A nanobody against a Burkholderiaceae DUF600 family protein

An arginine projects from a strand of the target, a DUF600 family protein from Burkholderiaceae, offering a positive charge in a site that also includes helical threonines and a loop bearing leucine and asparagine.

Target: MNDHATELVIALAKHVIGQMQITFSGWSEVYIRFDAPSDFQHGVRASYATTSGVQLISTTQHRDFIDGIMRIGTQLRDALSNNGRKFCVGLLRANSRFSYRMDYEWDDPTKWNITKLNGASGFPDGLDALAPLD

Starting nanobody: QVQLQESGGGLVQAGGSLRLSCAASGYSIRFADMGWYRQAPGKEREFVAAIYDDGWTNYADSVKGRFTISRDNAKNTVYLQMNSLKPEDTAVYYCAAVALDLDGPEYWGQGTQVTVSS

Predicted starting complex, target first:
Amino acid sequence: MNDHATELVIALAKHVIGQMQITFSGWSEVYIRFDAPSDFQHGVRASYATTSGVQLISTTQHRDFIDGIMRIGTQLRDALSNNGRKFCVGLLRANSRFSYRMDYEWDDPTKWNITKLNGASGFPDGLDALAPLD
Amino acid sequence: QVQLQESGGGLVQAGGSLRLSCAASGYSIRFADMGWYRQAPGKEREFVAAIYDDGWTNYADSVKGRFTISRDNAKNTVYLQMNSLKPEDTAVYYCAAVALDLDGPEYWGQGTQVTVSS
């Protein structure tokens, strides 16, 4: 196990859960998709579940929150690099009971897409293939 | 009343270019994710491109390098520049918008026809 990567995931989870507790209300789960098509281009998409549905988190309205995710995600890509190969998508899931998991995709840059366009739910695509959080 | 109105479609020869516009009224696109979708006869509507509130873009593999989505928040308009058009790009193109940070409906335009002849 990579101790530095473990510390980065803990830091990411603390950053995300901390922000969700002070800025958003009524949430049960939060989803953070870190997209890294190259070493020089990174994106973050985020959503959260409430009893009434799923809401997308605006990047421009929550710049400091998203920038923190971007910084940790970039460091995590470097920490998990294996012979120059790095994951292309990272997914953090966390709930309001402080359970969290980090999942990585190395090949399919479209994995776990988060959108509500064209009637999409706003949950990460393919979420039910992952083990639920505790 | 919120409206999205596409324009700029038409008939073009393969290899040609078109620029689609999606003008929004009654709603500020500054607070939305915006997308372009297309539907050919007898086919399901498919993703073409999206642009998020921070300017991040995403494209279908079939259009990467040929199509560019952009937004002008001051004009409340989203664009799709389509270059190197192919007959396979023939479809009705739809603009869509989804609100951020709140519950709200998805808005759709009426569509604009693009026909690419060989």

Every structure and binding outcome here came from computation rather than experiment. Numbering is sequential along each chain, not an antibody scheme. Each round edited the template, the best design up to that point.

1. Leu100 to Gly and Leu102 to Glu changed CDR3, where Leu100 had rested on target Leu56 and Ser58, and Leu102 had grazed target Gln55. Computationally, this binder compared very unfavorably with the template. No reliable pose emerged, perhaps because glycine removed a nonpolar contact and loosened the loop.

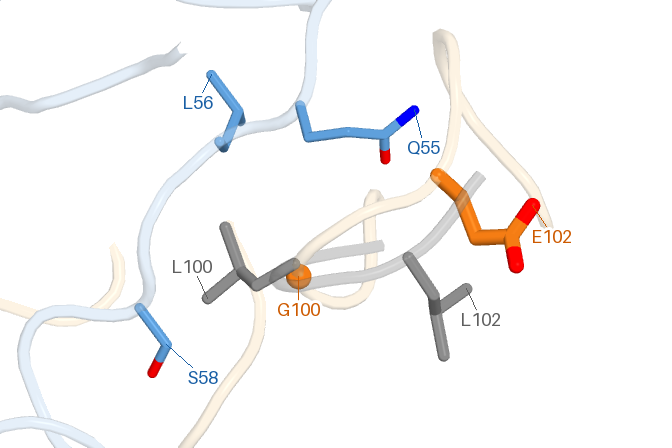
Leu100 to Gly and Leu102 to Glu, with old side chains gray, new ones orange, and target Gln55, Leu56 and Ser58 blue. Each close-up shows one of several predicted models, with close polar atoms joined by dashes; the description keeps to bonds found in a majority of the models.

2. Leu100 to Phe came with Glu106 to Asp. Glu106, also in CDR3, had lain against target Leu117 and Asn118 and hydrogen-bonded to the backbone of Asn118 and Gly119. Once both edits were made, the predicted interaction was severely undermined. Placement was uncertain; a bulkier ring or a shorter acid may have fitted poorly.

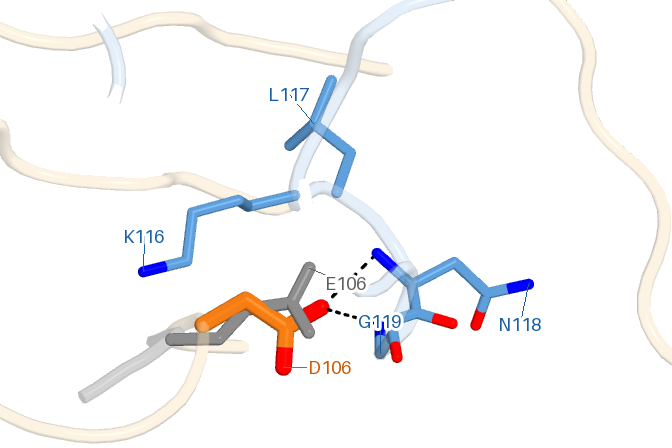
Glu106 to Asp beside target Lys116 through Gly119.

3. Gly35 to Leu enlarged a CDR1 residue that had brushed target Leu117, while Leu100 to Gln put a polar group by target Leu56. The binder was expected to grip far more loosely than the template. It found no convincing pose, possibly through crowding at 35 or lost hydrophobic packing at 100.

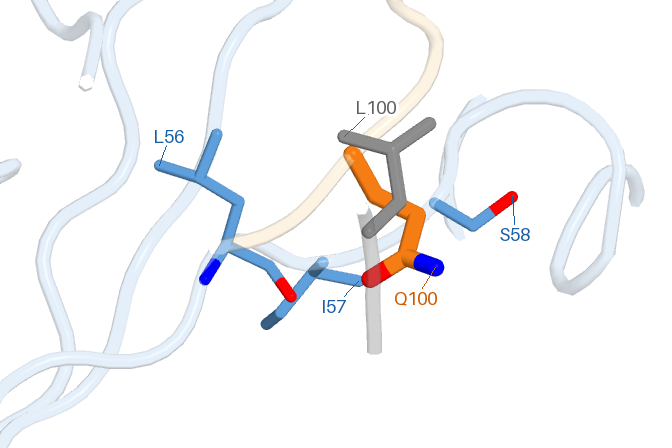
Leu100 to Gln beside target Leu56, Ile57 and Ser58.

4. Met34 to Leu, Ala50 to Ile and Asp101 to Ser spanned all three CDRs. The first two residues had skimmed target Leu117, and Asp101 target Gln55, Leu56 and Gln61. Against the template, the prediction was far worse. No dependable pose remained, which such faint contacts did not explain.

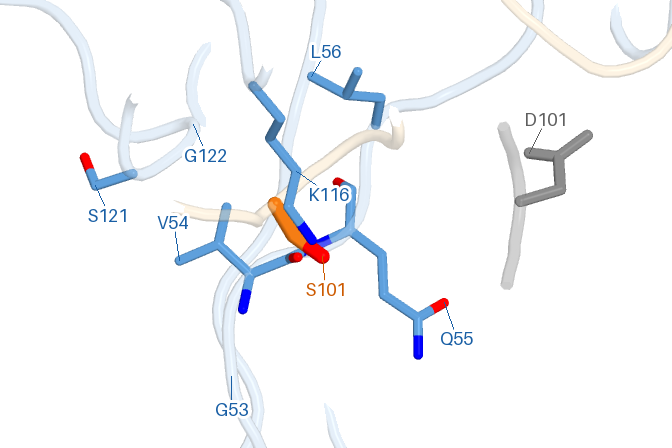
Asp101 to Ser, overlaid on the template's pose, near target Gln55, Leu56 and Lys116.

5. Gly35 to Thr and Ala96 to Leu enlarged two residues at the fringe of target Leu117. In the model, this binder bound far less favorably than the template. Its position was unresolved; small residues here may leave room for that leucine.

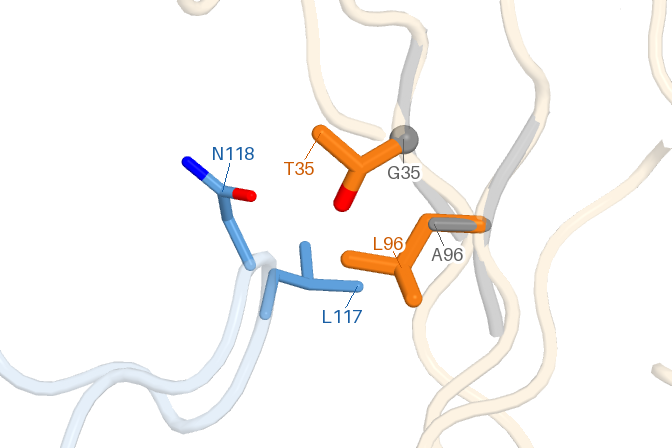
Gly35 to Thr and Ala96 to Leu, overlaid on the template's pose, near target Leu117 and Asn118.

6. Phe31 to Leu replaced a CDR1 ring resting on target Gln61, and Glu106 to Lys reversed the charge facing target Asn118 and Gly119. With these edits, the computed interaction was greatly weakened. No clear pose formed, plausibly because lysine cannot accept backbone hydrogen bonds, though the lost ring could also have mattered.

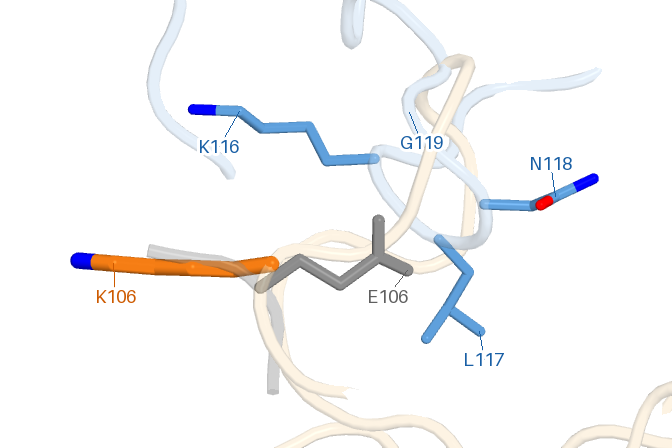
Glu106 to Lys, overlaid on the template's pose, near target Lys116 through Gly119.

7. Asp53 to Glu and Asn58 to Tyr changed CDR2. Asp53 had hydrogen-bonded to target Ser58 and Thr60 and the backbone of Thr59 and Thr60; Asn58 had no lasting partner. The binder was predicted to grip more tightly and became the template. Glu53 kept those bonds and added the target's Thr59 side chain, while binder Tyr52 gained a bond to target Asn113. Longer reach may have helped, but Tyr58, though without steady contact, could not be ruled out.

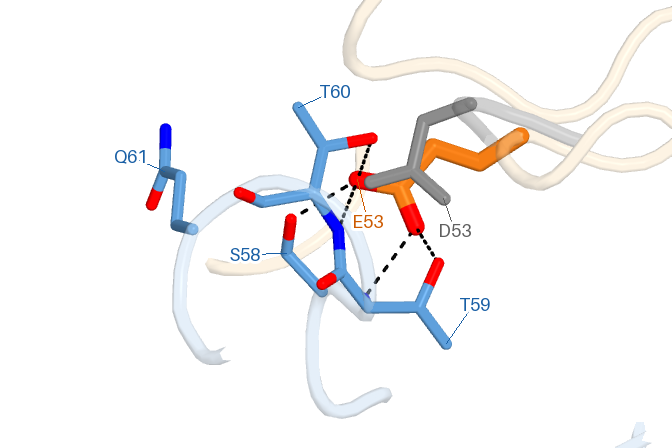
Asp53 to Glu beside target Ser58 through Gln61.

8. Arg30 to Ser accompanied Tyr52 to Trp. Arg30 had grazed target Thr60; Tyr52 had leaned on target Arg45 and Leu117 and bonded to Asn113. Relative to the template, the computed result was worse. Trp52 added packing on target Thr115 but lost the Asn113 bond. Binder Trp56 gained a bond to target Asp35, while Glu53 and Asp101 lost theirs to the target backbone at Thr60 and Leu56. The larger ring may have displaced its neighbors.

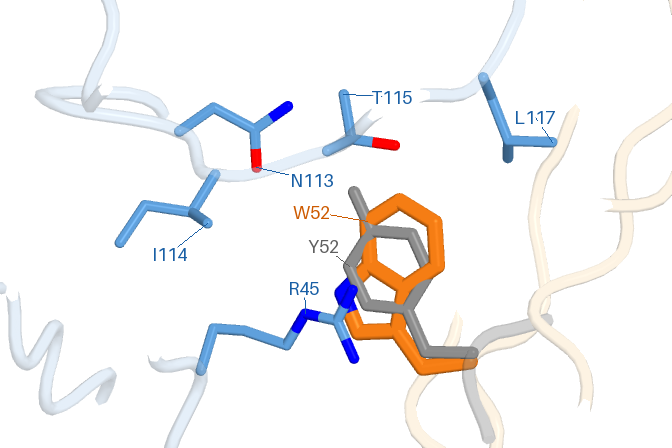
Tyr52 to Trp among target Arg45, Asn113, Thr115 and Leu117.

9. Leu100 to Ala shortened a side chain covering target Leu56, Ile57 and Ser58, and Pro105 to Lys changed one without steady contact. Computationally, this binder bound less favorably than the template. Ala100 reached only Leu56, and Lys105 found no partner. Binder Glu53 lost its bond to the target's Thr59 side chain, and Asp101 its bonds to the target backbone, suggesting that leucine had helped seat the loops.

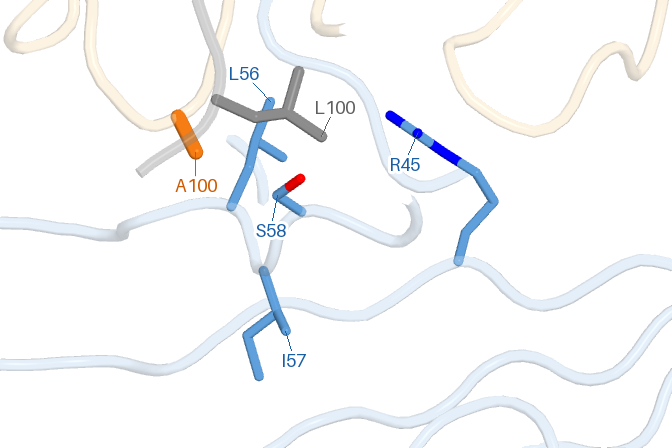
Leu100 to Ala near target Arg45, Leu56, Ile57 and Ser58.

10. Asp33 to Ser came with Ala97 to Ser. Asp33, in CDR1, had formed a salt bridge with target Arg45 and touched target Leu117, which Ala97 only brushed. Once edited, the modelled interaction was badly undermined. No trustworthy pose appeared, most likely because serine could not replace the charge pairing.

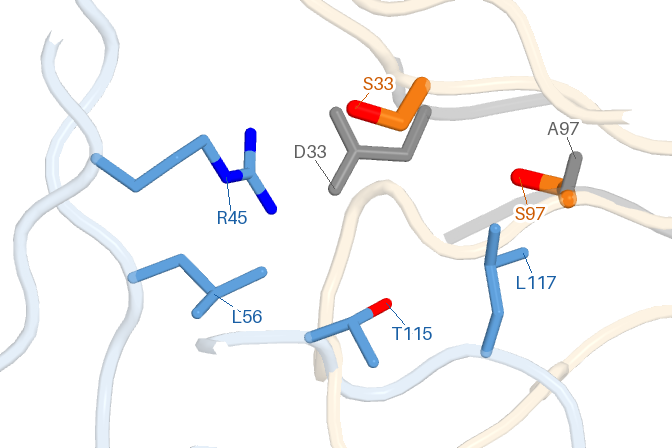
Asp33 to Ser and Ala97 to Ser, overlaid on the template's pose, near target Arg45 and Leu117.

11. Arg30 to Lys and Glu53 to Arg altered a glancing contact with target Thr60 and the hydrogen bonds to target Ser58 through Thr60. The expected grip was far looser than the template's. The binder could not be placed reliably; arginine, a donor, probably mismatched a site suited to an acceptor.

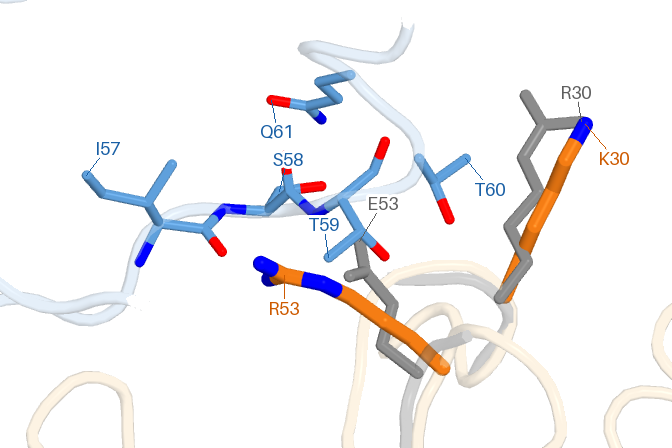
Glu53 to Arg and Arg30 to Lys, overlaid on the template's pose, near target Ile57 through Gln61.

12. Glu53 to Asp restored the shorter acid at target Ser58 through Thr60, while Gly104 to Gln and Pro105 to Ala changed CDR3 residues with no stable contacts. Against the template, the prediction was better, and all three edits were carried forward. Gln104 packed along target Gln55, Leu56 and Lys116, hydrogen-bonding to Gln55, Lys116 and the Leu56 backbone. Binder Tyr58 now bonded to target Arg33 and Asp35, although Tyr52 and Asp101 lost hydrogen bonds and Asp53 missed the target's Thr59 side chain. Ala105 stayed unengaged. Glutamine's bridging amide plausibly contributed, but was not tested alone.

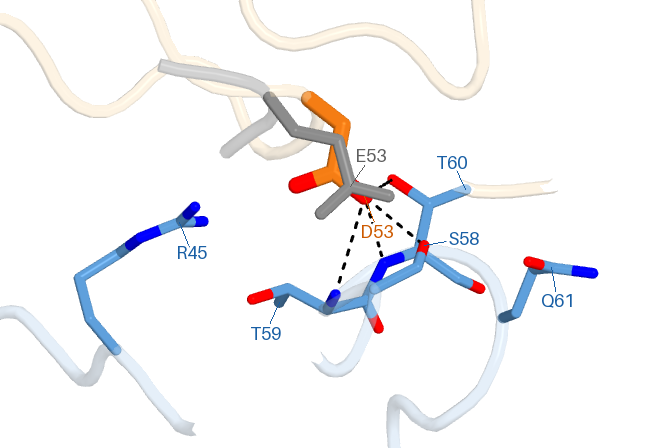
Glu53 to Asp near target Arg45 and Ser58 through Gln61.

13. Tyr52 to Asn replaced the ring lying on target Arg45, and Val98 to Ile enlarged a CDR3 contact with target Lys116 and Leu117. By computation, this binder compared very poorly with the template. Its pose was uncertain; lost aromatic packing or crowding of the target loop could have been responsible.

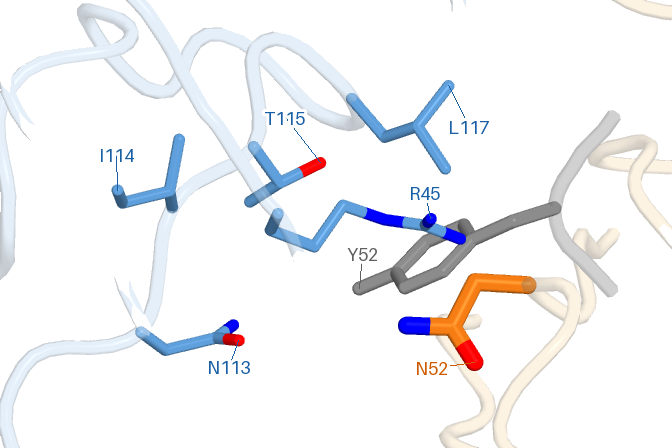
Tyr52 to Asn among target Arg45, Asn113, Thr115 and Leu117.

14. Asp33 to Glu, Tyr58 to Phe and Glu106 to Lys changed the respective partners of target Arg45, of Arg33 and Asp35, and of the Asn118 loop. With these edits, the predicted interaction was sharply weakened. Glu33 left the salt bridge for target Thr115 through Leu117. Phe58, lacking a hydroxyl, merely packed against target Arg45 and Thr115, and Lys106 moved to target Lys116. Binder Tyr37 and Tyr52 gained contacts, but the binder's own Arg45 released target Asn118. The rearrangement apparently could not repay the lost polar pairings.

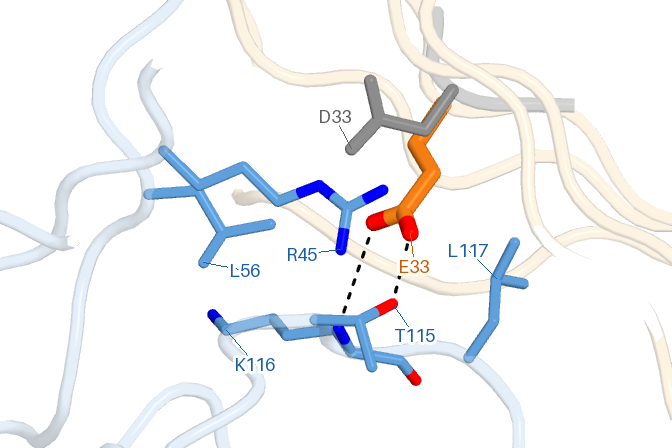
Asp33 to Glu near target Arg45, Thr115, Lys116 and Leu117.

15. Asp53 to Glu lengthened the acid bonded to target Ser58 through Thr60, and Asp54 to Val replaced a neighbor resting on target Thr59. The modelled grip was much looser than the template's. Glu53 bonded only to Thr59, Val54 scarcely reached it, and binder Phe31 left target Gln61. Glutamate had been accommodated in round 7, so the valine or the altered CDR3 may have made the difference.

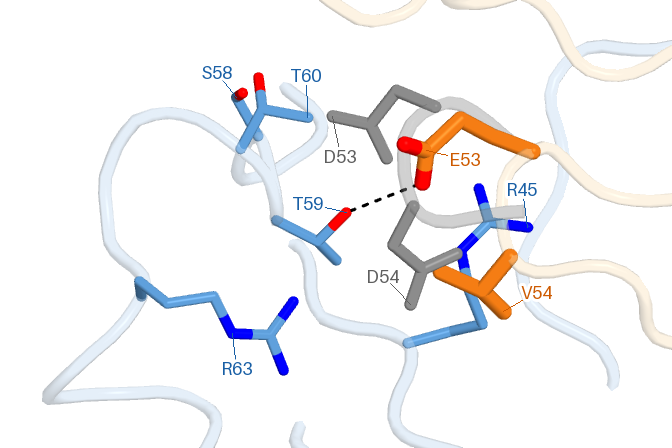
Asp53 to Glu and Asp54 to Val beside target Ser58, Thr59 and Thr60.

16. Trp56 to Gln, Asp101 to His and Glu106 to Asp came together. Trp56, in CDR2, had covered target Pro37, Gln41, His42 and Gly43; Asp101 had grazed target Gln61; Glu106 had held the target's Asn118 loop. Against the template, the computed result was far worse. Gln56 and His101 made only faint contact, and Asp106 kept the backbone bonds but left target Leu117. Binder Arg45 and Asp53 lost bonds to target Asn118 and Thr60, though Tyr52 regained target Asn113. Losing the broad indole surface was a likely cost.

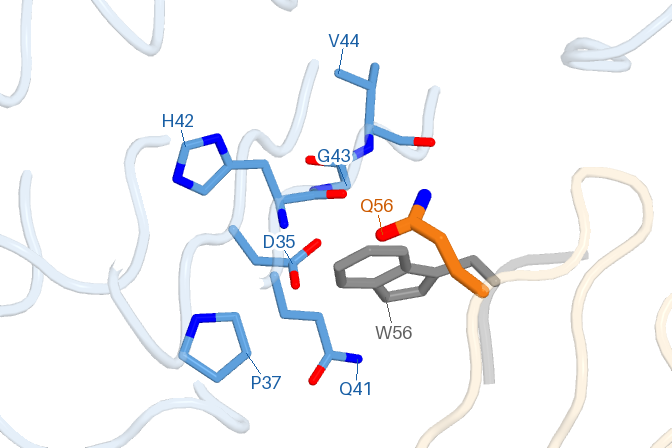
Trp56 to Gln near target Pro37, Gln41, His42 and Gly43.

The best design came from round 12 and was predicted to bind far better than the start, with a confidently modelled interface. It retained Asn58 to Tyr, Gly104 to Gln and Pro105 to Ala.

Final nanobody: QVQLQESGGGLVQAGGSLRLSCAASGYSIRFADMGWYRQAPGKEREFVAAIYDDGWTYYADSVKGRFTISRDNAKNTVYLQMNSLKPEDTAVYYCAAVALDLDQAEYWGQGTQVTVSS

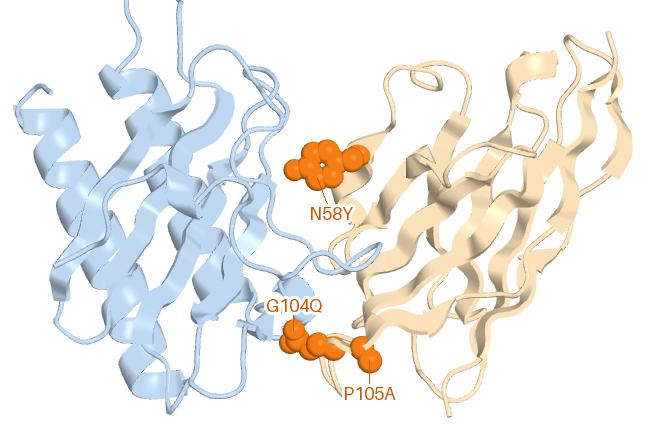
The final complex, with the target pale blue, the binder pale orange and side chains that differ from the start as orange spheres.

Because edits always came in groups, single-position preferences remained inferences. The predictions favored meeting target Arg45 with binder Asp33 and Tyr52, and target Ser58 through Thr60 with an acid at 53, flanked by Asp54 and Phe31. They favored broad nonpolar packing from Trp56 and Leu100, a tyrosine hydroxyl at 58 for target Arg33 and Asp35, and an amide at 104 between target Gln55 and Lys116. Around target Leu117 and Asn118, they favored binder Val98 and Glu106, supported by framework Tyr37, Arg45 and Trp108. They disfavored designs with positive charge at binder positions 53 or 106, added bulk at 35, 50 or 96, or replacements for Asp33, Tyr52, Trp56 or Leu100.